# Variants of an antibody Fv against a DUF5615 protein

The binder, an antibody Fv, covers a patch of helices and loops on a DUF5615 domain-containing protein from Caulobacteraceae, where hydrophobic side chains lie among polar and charged ones. All structures and outcomes here are computed rather than measured, and real binding may differ.

Target: MKFLVDAQLPPSLAQWLRGKGHEADHVISVAALDAPDAVIWDLAIQNDYVIVTKDRDFVEWARSRRPRARIVWVRLGNMRREVLEARMDQAWPELERALASLVSVIEVGR

Starting design: VH: QVQLVQSGAEVKKPGASVKVSCKGSGYDFTYSFMHWVRQAPGQRLEWIGEIYARLRETKYNQKFKGRVTLTVDISASTAYMELSSLRSEDTAVYYCARFGYDEGEFYTIWGQGTLVTVSS VL: DVVMTQSPLSLPVTPGEPASISCRSSQSLLKNNFNIFLNWYLQKPGQSPQLLIYGVSTRASGVPDRFSGSGSGTDFTLKISRVEAEDVGVYYCMQKHGNTYTFGQGTKVEIK

This is the structural model for those sequences.
Amino acid sequence: MKFLVDAQLPPSLAQWLRGKGHEADHVISVAALDAPDAVIWDLAIQNDYVIVTKDRDFVEWARSRRPRARIVWVRLGNMRREVLEARMDQAWPELERALASLVSVIEVGR
Amino acid sequence: QVQLVQSGAEVKKPGASVKVSCKGSGYDFTYSFMHWVRQAPGQRLEWIGEIYARLRETKYNQKFKGRVTLTVDISASTAYMELSSLRSEDTAVYYCARFGYDEGEFYTIWGQGTLVTVSS
Amino acid sequence: DVVMTQSPLSLPVTPGEPASISCRSSQSLLKNNFNIFLNWYLQKPGQSPQLLIYGVSTRASGVPDRFSGSGSGTDFTLKISRVEAEDVGVYYCMQKHGNTYTFGQGTKVEIK
Repeated sequence: MKFLVDAQLPPSLAQWLRGKGHEADHVISVAALDAPDAVIWDLAIQNDYVIVTKDRDFVEWARSRRPRARIVWVRLGNMRREVLEARMDQAWPELERALASLVSVIEVGR
Repeated sequence: QVQLVQSGAEVKKPGASVKVSCKGSGYDFTYSFMHWVRQAPGQRLEWIGEIYARLRETKYNQKFKGRVTLTVDISASTAYMELSSLRSEDTAVYYCARFGYDEGEFYTIWGQGTLVTVSS
Repeated sequence: DVVMTQSPLSLPVTPGEPASISCRSSQSLLKNNFNIFLNWYLQKPGQSPQLLIYGVSTRASGVPDRFSGSGSGTDFTLKISRVEAEDVGVYYCMQKHGNTYTFGQGTKVEIK
């Protein structure tokens, strides 16, 4: 799969996803940190990204728009990079199973 | 208001090259895709390729790979399509088009078309 | 490559009557198990194509509700519930599969 990690999440999360055997980019490498959400959405539709974000707006768009991008919605609050990656590792088996399905929004954490 | 304005008609001989320009306005050209489509007389529309402006990443219809080059000049908000080794069957109207998702809706904007005639 | 086949290629109509245009793909158009990128365009004489329907069934902004799209897999249909004189032109389906876009042959709709 191919992932686009939103500006609110660290670039190291894209590296973490690559370590899981996926393609991944952070928004800074394909656009800019201040790129509007509409730009990120269009990139995801055009290039088949799964958007990894903390932003509820992408979740609402995934439920209401066609065509749509899939969303990994990270609801883990603010935390250090190492703690975030450890929490993502714990969630990974269920996240991977959900990614193999047709679910459009996959929540991580809470 | 989004507009795409193309360069004027061209007449070429077989074996030559043509470069069609497409100037975009009314949107953020840097984060945009530009598509190129042609229509030979009495024929279907045929997709040529696309370019993502910021990274200059291209995807081409395999039919044209090796003969087509898509480029951009971001400072001029202009995309270019160059087609080499022209043949008479390349006679067509060439369109640039923006496909996009804006304010919750998908839409397309097409340039006015550029007639390229290839004749000996 | 995916081949898109339209039928009919010519469709003479009487204003006020319904019209139906079929588009068939040589392979299923599912992408990422989510989206079917299947659009319908109208090209009026001497004009650039204009979007009518995207994503199989979603009308573009400003398109009258007499236009509707449906289908799945390999079979797709554009319907015009009541044809108007302004609806004449060539109708194209277009698909995206992988990195490639392809159009159908076009269906010429004209007043008989």

Numbering is sequential along each chain. Binder residues are labelled heavy or light, and the others belong to the target. Each design modifies, and is compared with, the best design so far.

## Heavy Pro52, Gln55 and Ser100

This design has proline in place of heavy Tyr52, glutamine in place of heavy Leu55 and serine in place of heavy Gly100. The tyrosine hydrogen-bonds to the target's Val30 backbone and meets Leu43, the leucine touches Val30, and the glycine grazes Asp42.

In this binder, the mutations are predicted to reduce binding. No reliable pose emerges, leaving the cause unclear.

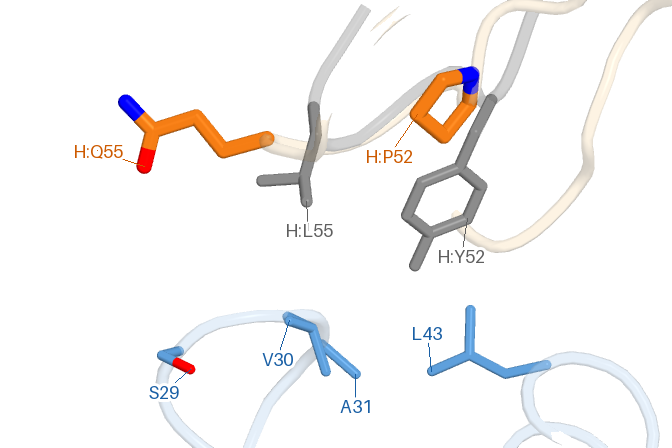
Heavy Pro52 and Gln55 (orange) replace tyrosine and leucine (gray) near target Val30 and Leu43 (blue). Here and below, any dashes link polar atoms that lie close in one sampled model; the text follows the consensus of the predictions, so the two can differ.

## Heavy Asp55 and light Trp34

Aspartate stands in place of heavy Leu55, which touches Val30, and tryptophan in place of light Phe34, which contacts Arg70 and Leu102 through Ser104.

Assuming the binder acquires both, the complex is expected to be far less stable. Its geometry is uncertain, but a charge may suit hydrophobic Val30 poorly.

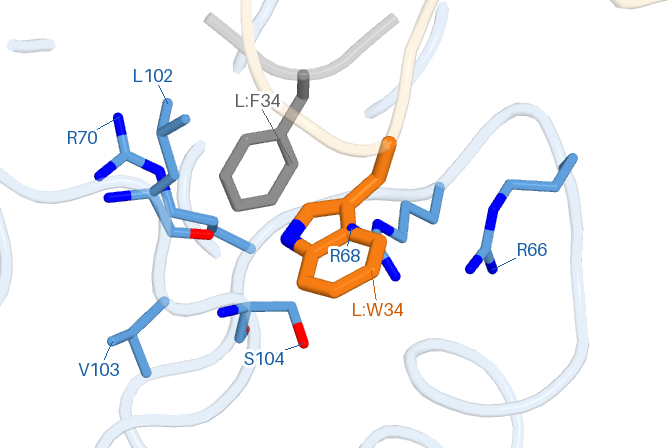
Light Trp34 replaces phenylalanine, overlaid on the earlier pose near target Arg70 and Leu102.

## Heavy Lys54 and Thr104, light Gly34

Lysine comes in place of heavy Arg54, threonine in place of heavy Gly104 and glycine in place of light Phe34. The arginine contacts Val30 and bonds to the Ala31 backbone, the original glycine brushes Arg65, and the phenylalanine covers the Leu102 patch.

In this model, the binder appears far better at binding the target, and all three mutations are kept. The new residues make only glancing contacts. However, heavy Glu103 gains a backbone hydrogen bond to Arg65 and light Asn33 reaches Arg70, while heavy Tyr101 leaves Trp41 and Arg65. The loops may settle more favorably.

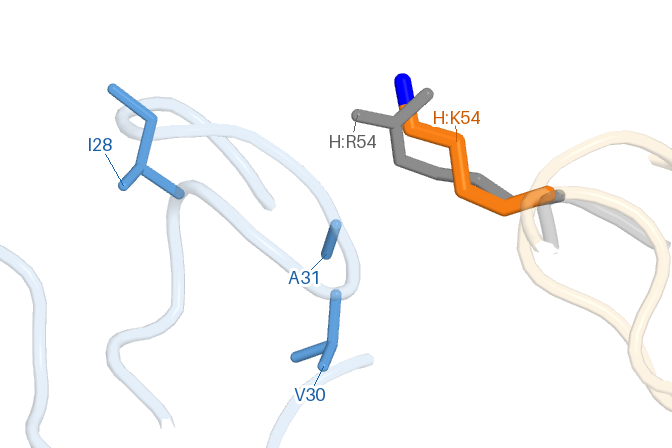
Heavy Lys54 replaces arginine near target Val30 and Ala31.

## Heavy Leu103, light Glu35 and Trp54

This design puts leucine in place of heavy Glu103, glutamate in place of light Asn35 and tryptophan in place of light Tyr54. The originals respectively bond to Arg65, bond to the Arg68 backbone beside Pro67, and graze Arg66.

These mutations probably leave the modelled binder holding the target far less tightly. No dependable pose explains why.

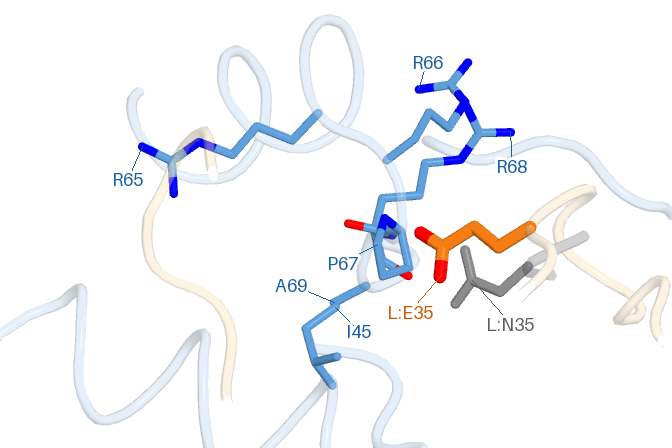
Light Glu35 replaces asparagine, overlaid on the earlier pose near target Pro67 and Arg68.

## Heavy Trp52, Ala100 and Thr101

Tryptophan stands in place of heavy Tyr52, the partner of Val30 and Leu43, and alanine in place of heavy Gly100, beside Asp42 and Gln46. Threonine comes in place of heavy Tyr101, which contacts Asp42, Ile45 and Pro67.

With these installed, the binder is predicted to prove far inferior. It cannot be placed confidently; one or both tyrosines may be hard to replace.

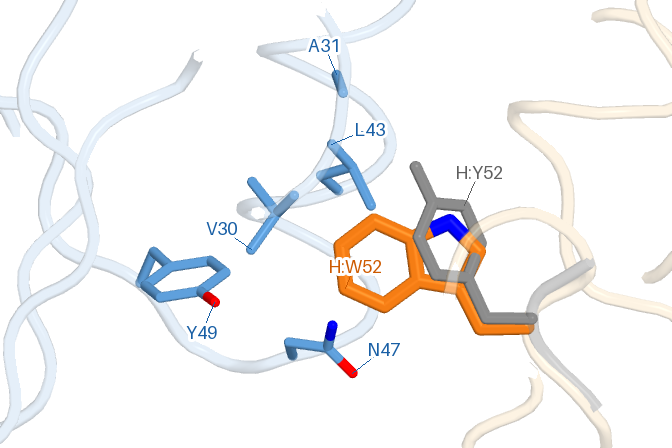
Heavy Trp52 replaces tyrosine, overlaid on the earlier pose near target Val30 and Leu43.

## Heavy Val103 and light Tyr37

Valine comes in place of heavy Glu103, whose backbone bonds to Arg65, and tyrosine in place of light Phe37, which rests against Ile45 and Pro67.

The pair boosts predicted binding and is carried forward. Valine keeps the backbone bond and adds Ala38 and Trp61, a patch that plausibly prefers a nonpolar neighbor. Tyrosine preserves the ring contacts and hydrogen-bonds to Asp48 and the Ile45 backbone. Either could contribute.

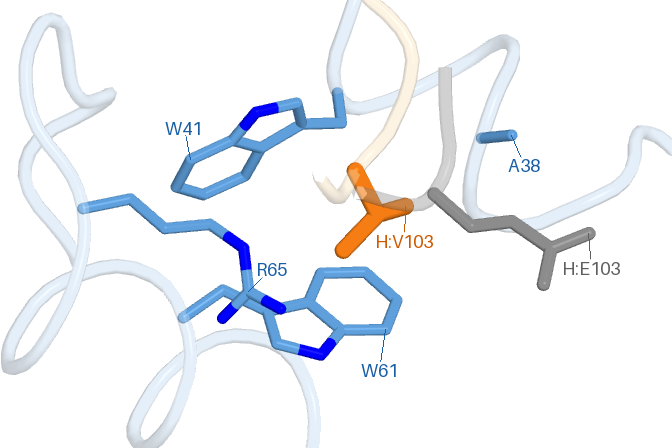
Heavy Val103 replaces glutamate near target Ala38, Trp61 and Arg65.

## Heavy Ala100

The sole mutation is alanine in place of heavy Gly100, which skims Asp42 and Gln46.

Once the binder acquires it, the complex is expected to be more stable, and alanine is retained. Its contacts remain marginal and do not explain the gain. Alanine may stiffen heavy CDR3 in a useful shape.

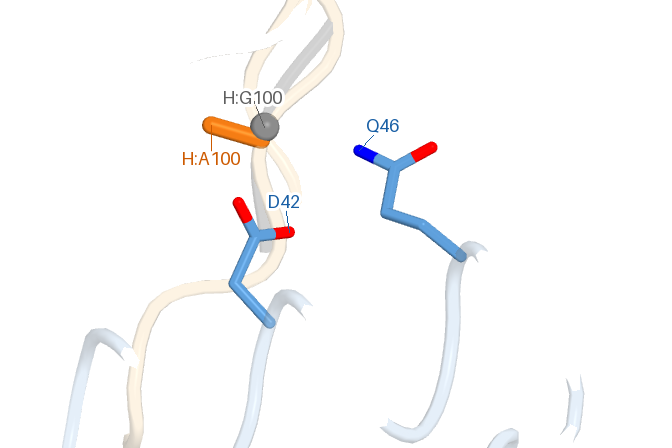
Heavy Ala100 replaces glycine near target Asp42 and Gln46.

## Heavy Ala101, Ile103 and Val104

Alanine stands in place of heavy Tyr101, which lies against Asp42, Ile45, Gln46 and Pro67. With it come isoleucine in place of heavy Val103, on Ala38 and Trp61, and valine in place of heavy Thr104, near Arg65.

In the model, this leaves the binder far worse at binding. Isoleucine adds Trp41, but alanine keeps only Ile45 and the backbone bond to Asp42. Heavy Val104 lacks steady contact, and light Tyr37 loses its packing against Ile45. Removing the aromatic ring is a likely cost.

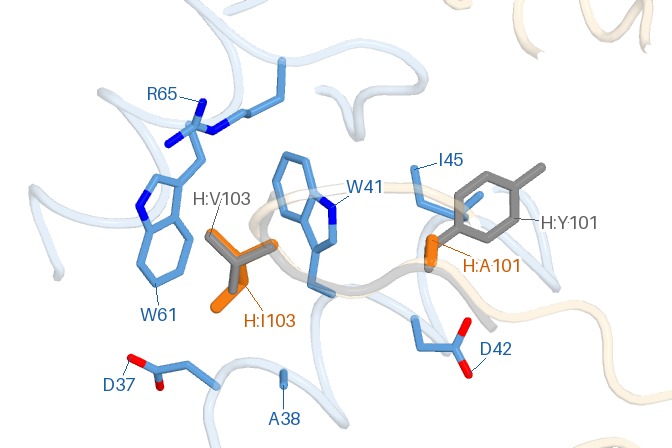
Heavy Ala101 and Ile103 replace tyrosine and valine near target Trp41, Ile45 and Trp61.

## Light Gln96

Glutamine comes in place of light Lys96, which hydrogen-bonds to the Gln46 backbone.

This alone probably leaves the modelled binder attached far less tightly. The pose changes, with glutamine bonding to the Ser64 backbone and touching Arg66, suggesting that lysine helps fix the binder's orientation.

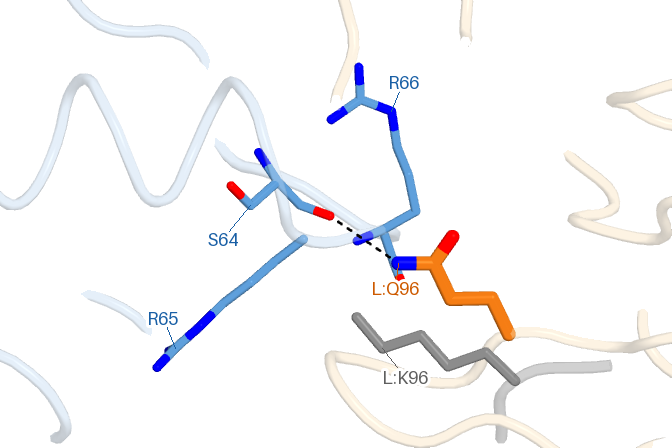
Light Gln96 replaces lysine near target Ser64 and Arg66, with the old binder overlaid on the new pose.

## Heavy Tyr55 and Arg103

Tyrosine stands in place of heavy Leu55, on Val30, and arginine in place of heavy Val103, which contacts Ala38, Trp61 and Arg65.

With both installed, a far inferior binder is predicted. No convincing pose results, though arginine might be repelled by Arg65.

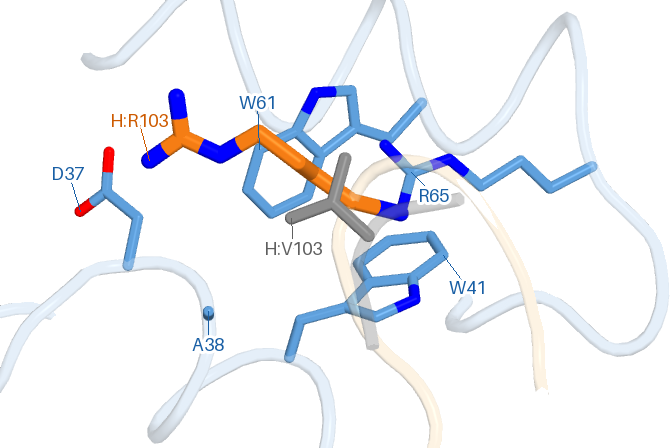
Heavy Arg103 replaces valine near target Trp61 and Arg65.

## Heavy Phe54 and Gln55, light Ser101

This design has phenylalanine in place of heavy Lys54, glutamine in place of heavy Leu55 and serine in place of light Tyr101. The lysine brushes Val30 and Ala31, the leucine contacts Val30, and the tyrosine grazes Gln46.

Together they sharply reduce predicted binding. Phenylalanine meets Val30 and Ala31, glutamine adds a bond to the Ser29 backbone, and heavy Tyr31 reaches Ala35. However, serine makes no lasting contact, and light Asn33 loses its backbone bond to Arg68. The light-chain losses may outweigh the gains.

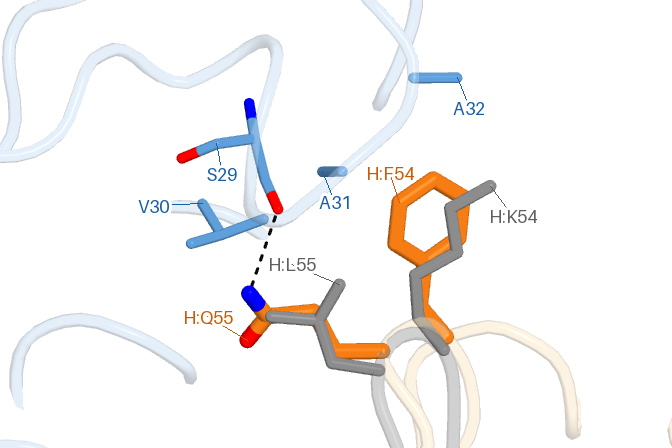
Heavy Phe54 and Gln55 replace lysine and leucine near target Ser29, Val30 and Ala31.

## Heavy Glu33 and Pro59, light Thr54

Glutamate comes in place of heavy Phe33, which covers Leu43, Gln46 and Asn47. Proline stands in place of heavy Lys59, bonded to Asn47, and threonine in place of light Tyr54, on Pro67.

Assuming all three mutations, the computed complex is far less stable. Its arrangement is unresolved, but lost aromatic packing could contribute.

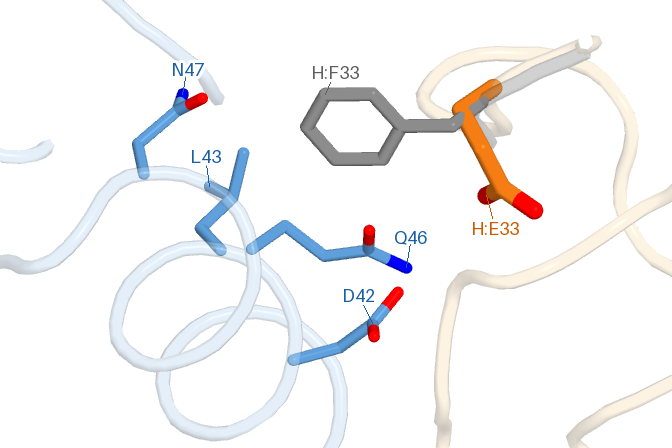
Heavy Glu33 replaces phenylalanine, overlaid on the earlier pose near target Leu43, Gln46 and Asn47.

## Heavy Lys100, light Arg31 and Gln33

Lysine stands in place of heavy Ala100, near Asp42 and Gln46, and arginine in place of light Lys31, salt-bridged to Asp48. Glutamine comes in place of light Asn33, which contacts Arg68 and Arg70.

In this model, the binder appears worse at binding. Heavy Lys100 only skims the target, arginine loses the bridge, glutamine keeps only Arg70, and heavy Tyr101 loses its packing against Asp42. New contacts, from light Lys96 to Asp48 and heavy Tyr52 to Val30, apparently cannot compensate.

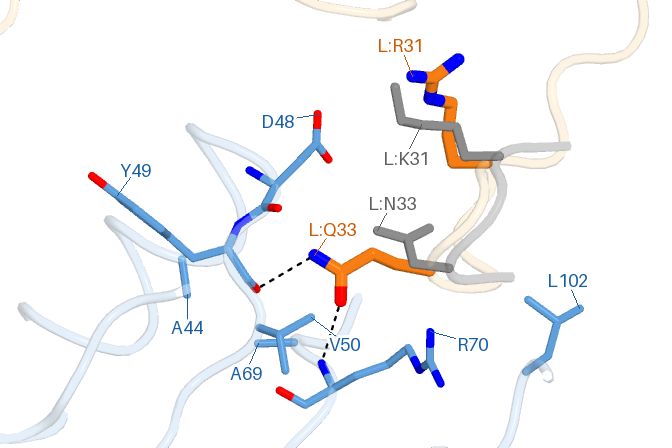
Light Arg31 and Gln33 replace lysine and asparagine near target Asp48 and Arg70.

## Heavy Phe31 and Ala103, light Phe37

Phenylalanine comes in place of both heavy Tyr31, on Ala31 and Val39, and light Tyr37, bonded to Ile45 and Asp48. Alanine stands in place of heavy Val103, on Ala38 and Trp61.

The modelled binder probably holds the target about as tightly, and the mutations are not kept. Heavy Phe31 adds Ala32, heavy Ala103 loses Ala38, light Phe37 lacks the hydrogen bonds, and heavy Tyr101 loses packing against Asp42. Removing heavy Glu103 may therefore have mattered more than adding the hydroxyl of light Tyr37, unless heavy Phe31 compensates.

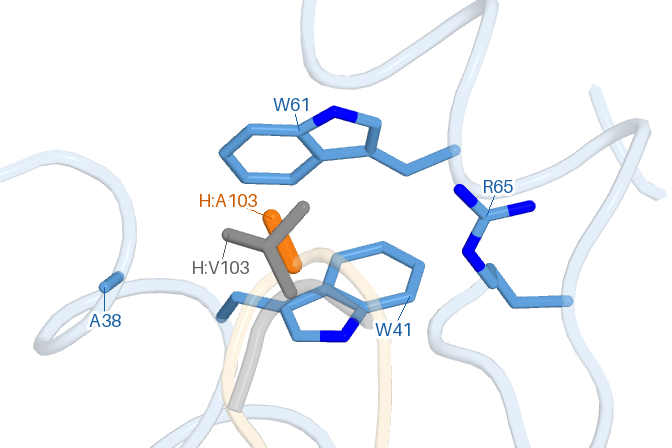
Heavy Ala103 replaces valine near target Ala38 and Trp61.

## Heavy Lys54, Ala100, Val103 and Thr104, light Gly34 and Tyr37

The best design overall carries these six mutations and is predicted to bind far better than the start.

Final design: VH: QVQLVQSGAEVKKPGASVKVSCKGSGYDFTYSFMHWVRQAPGQRLEWIGEIYAKLRETKYNQKFKGRVTLTVDISASTAYMELSSLRSEDTAVYYCARFAYDVTEFYTIWGQGTLVTVSS VL: DVVMTQSPLSLPVTPGEPASISCRSSQSLLKNNGNIYLNWYLQKPGQSPQLLIYGVSTRASGVPDRFSGSGSGTDFTLKISRVEAEDVGVYYCMQKHGNTYTFGQGTKVEIK

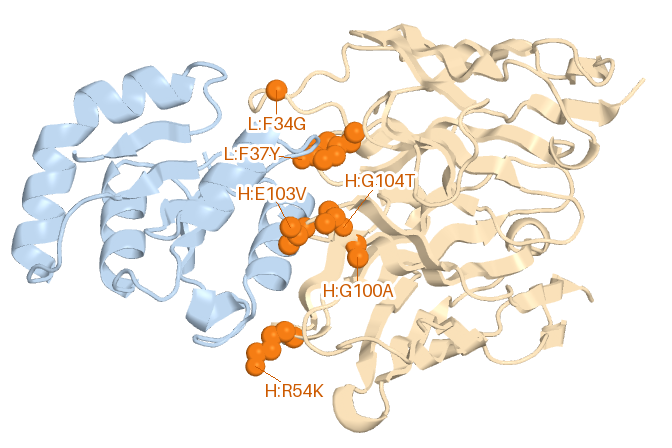
The final complex shows the target in pale blue, the binder in pale orange and mutated side chains as orange spheres.

The predictions favor aromatic rings at heavy 31, 33, 52 and 101 and light 37 and 54, covering the target's Val39 to Asn47 stretch and Pro67. They favor leucine at heavy 55, alanine at heavy 100 and a small nonpolar residue at heavy 103, facing Trp61. Polar anchors come from heavy Lys59, the heavy Phe99 backbone, and light Lys31, Asn33, Asn35 and Lys96.

They disfavor glutamine at light 96. Less certainly, because the mutations come in groups, they argue against shrinking heavy Tyr101, replacing heavy Tyr52, enlarging light 34, or placing charges at heavy 33, 55 and 103.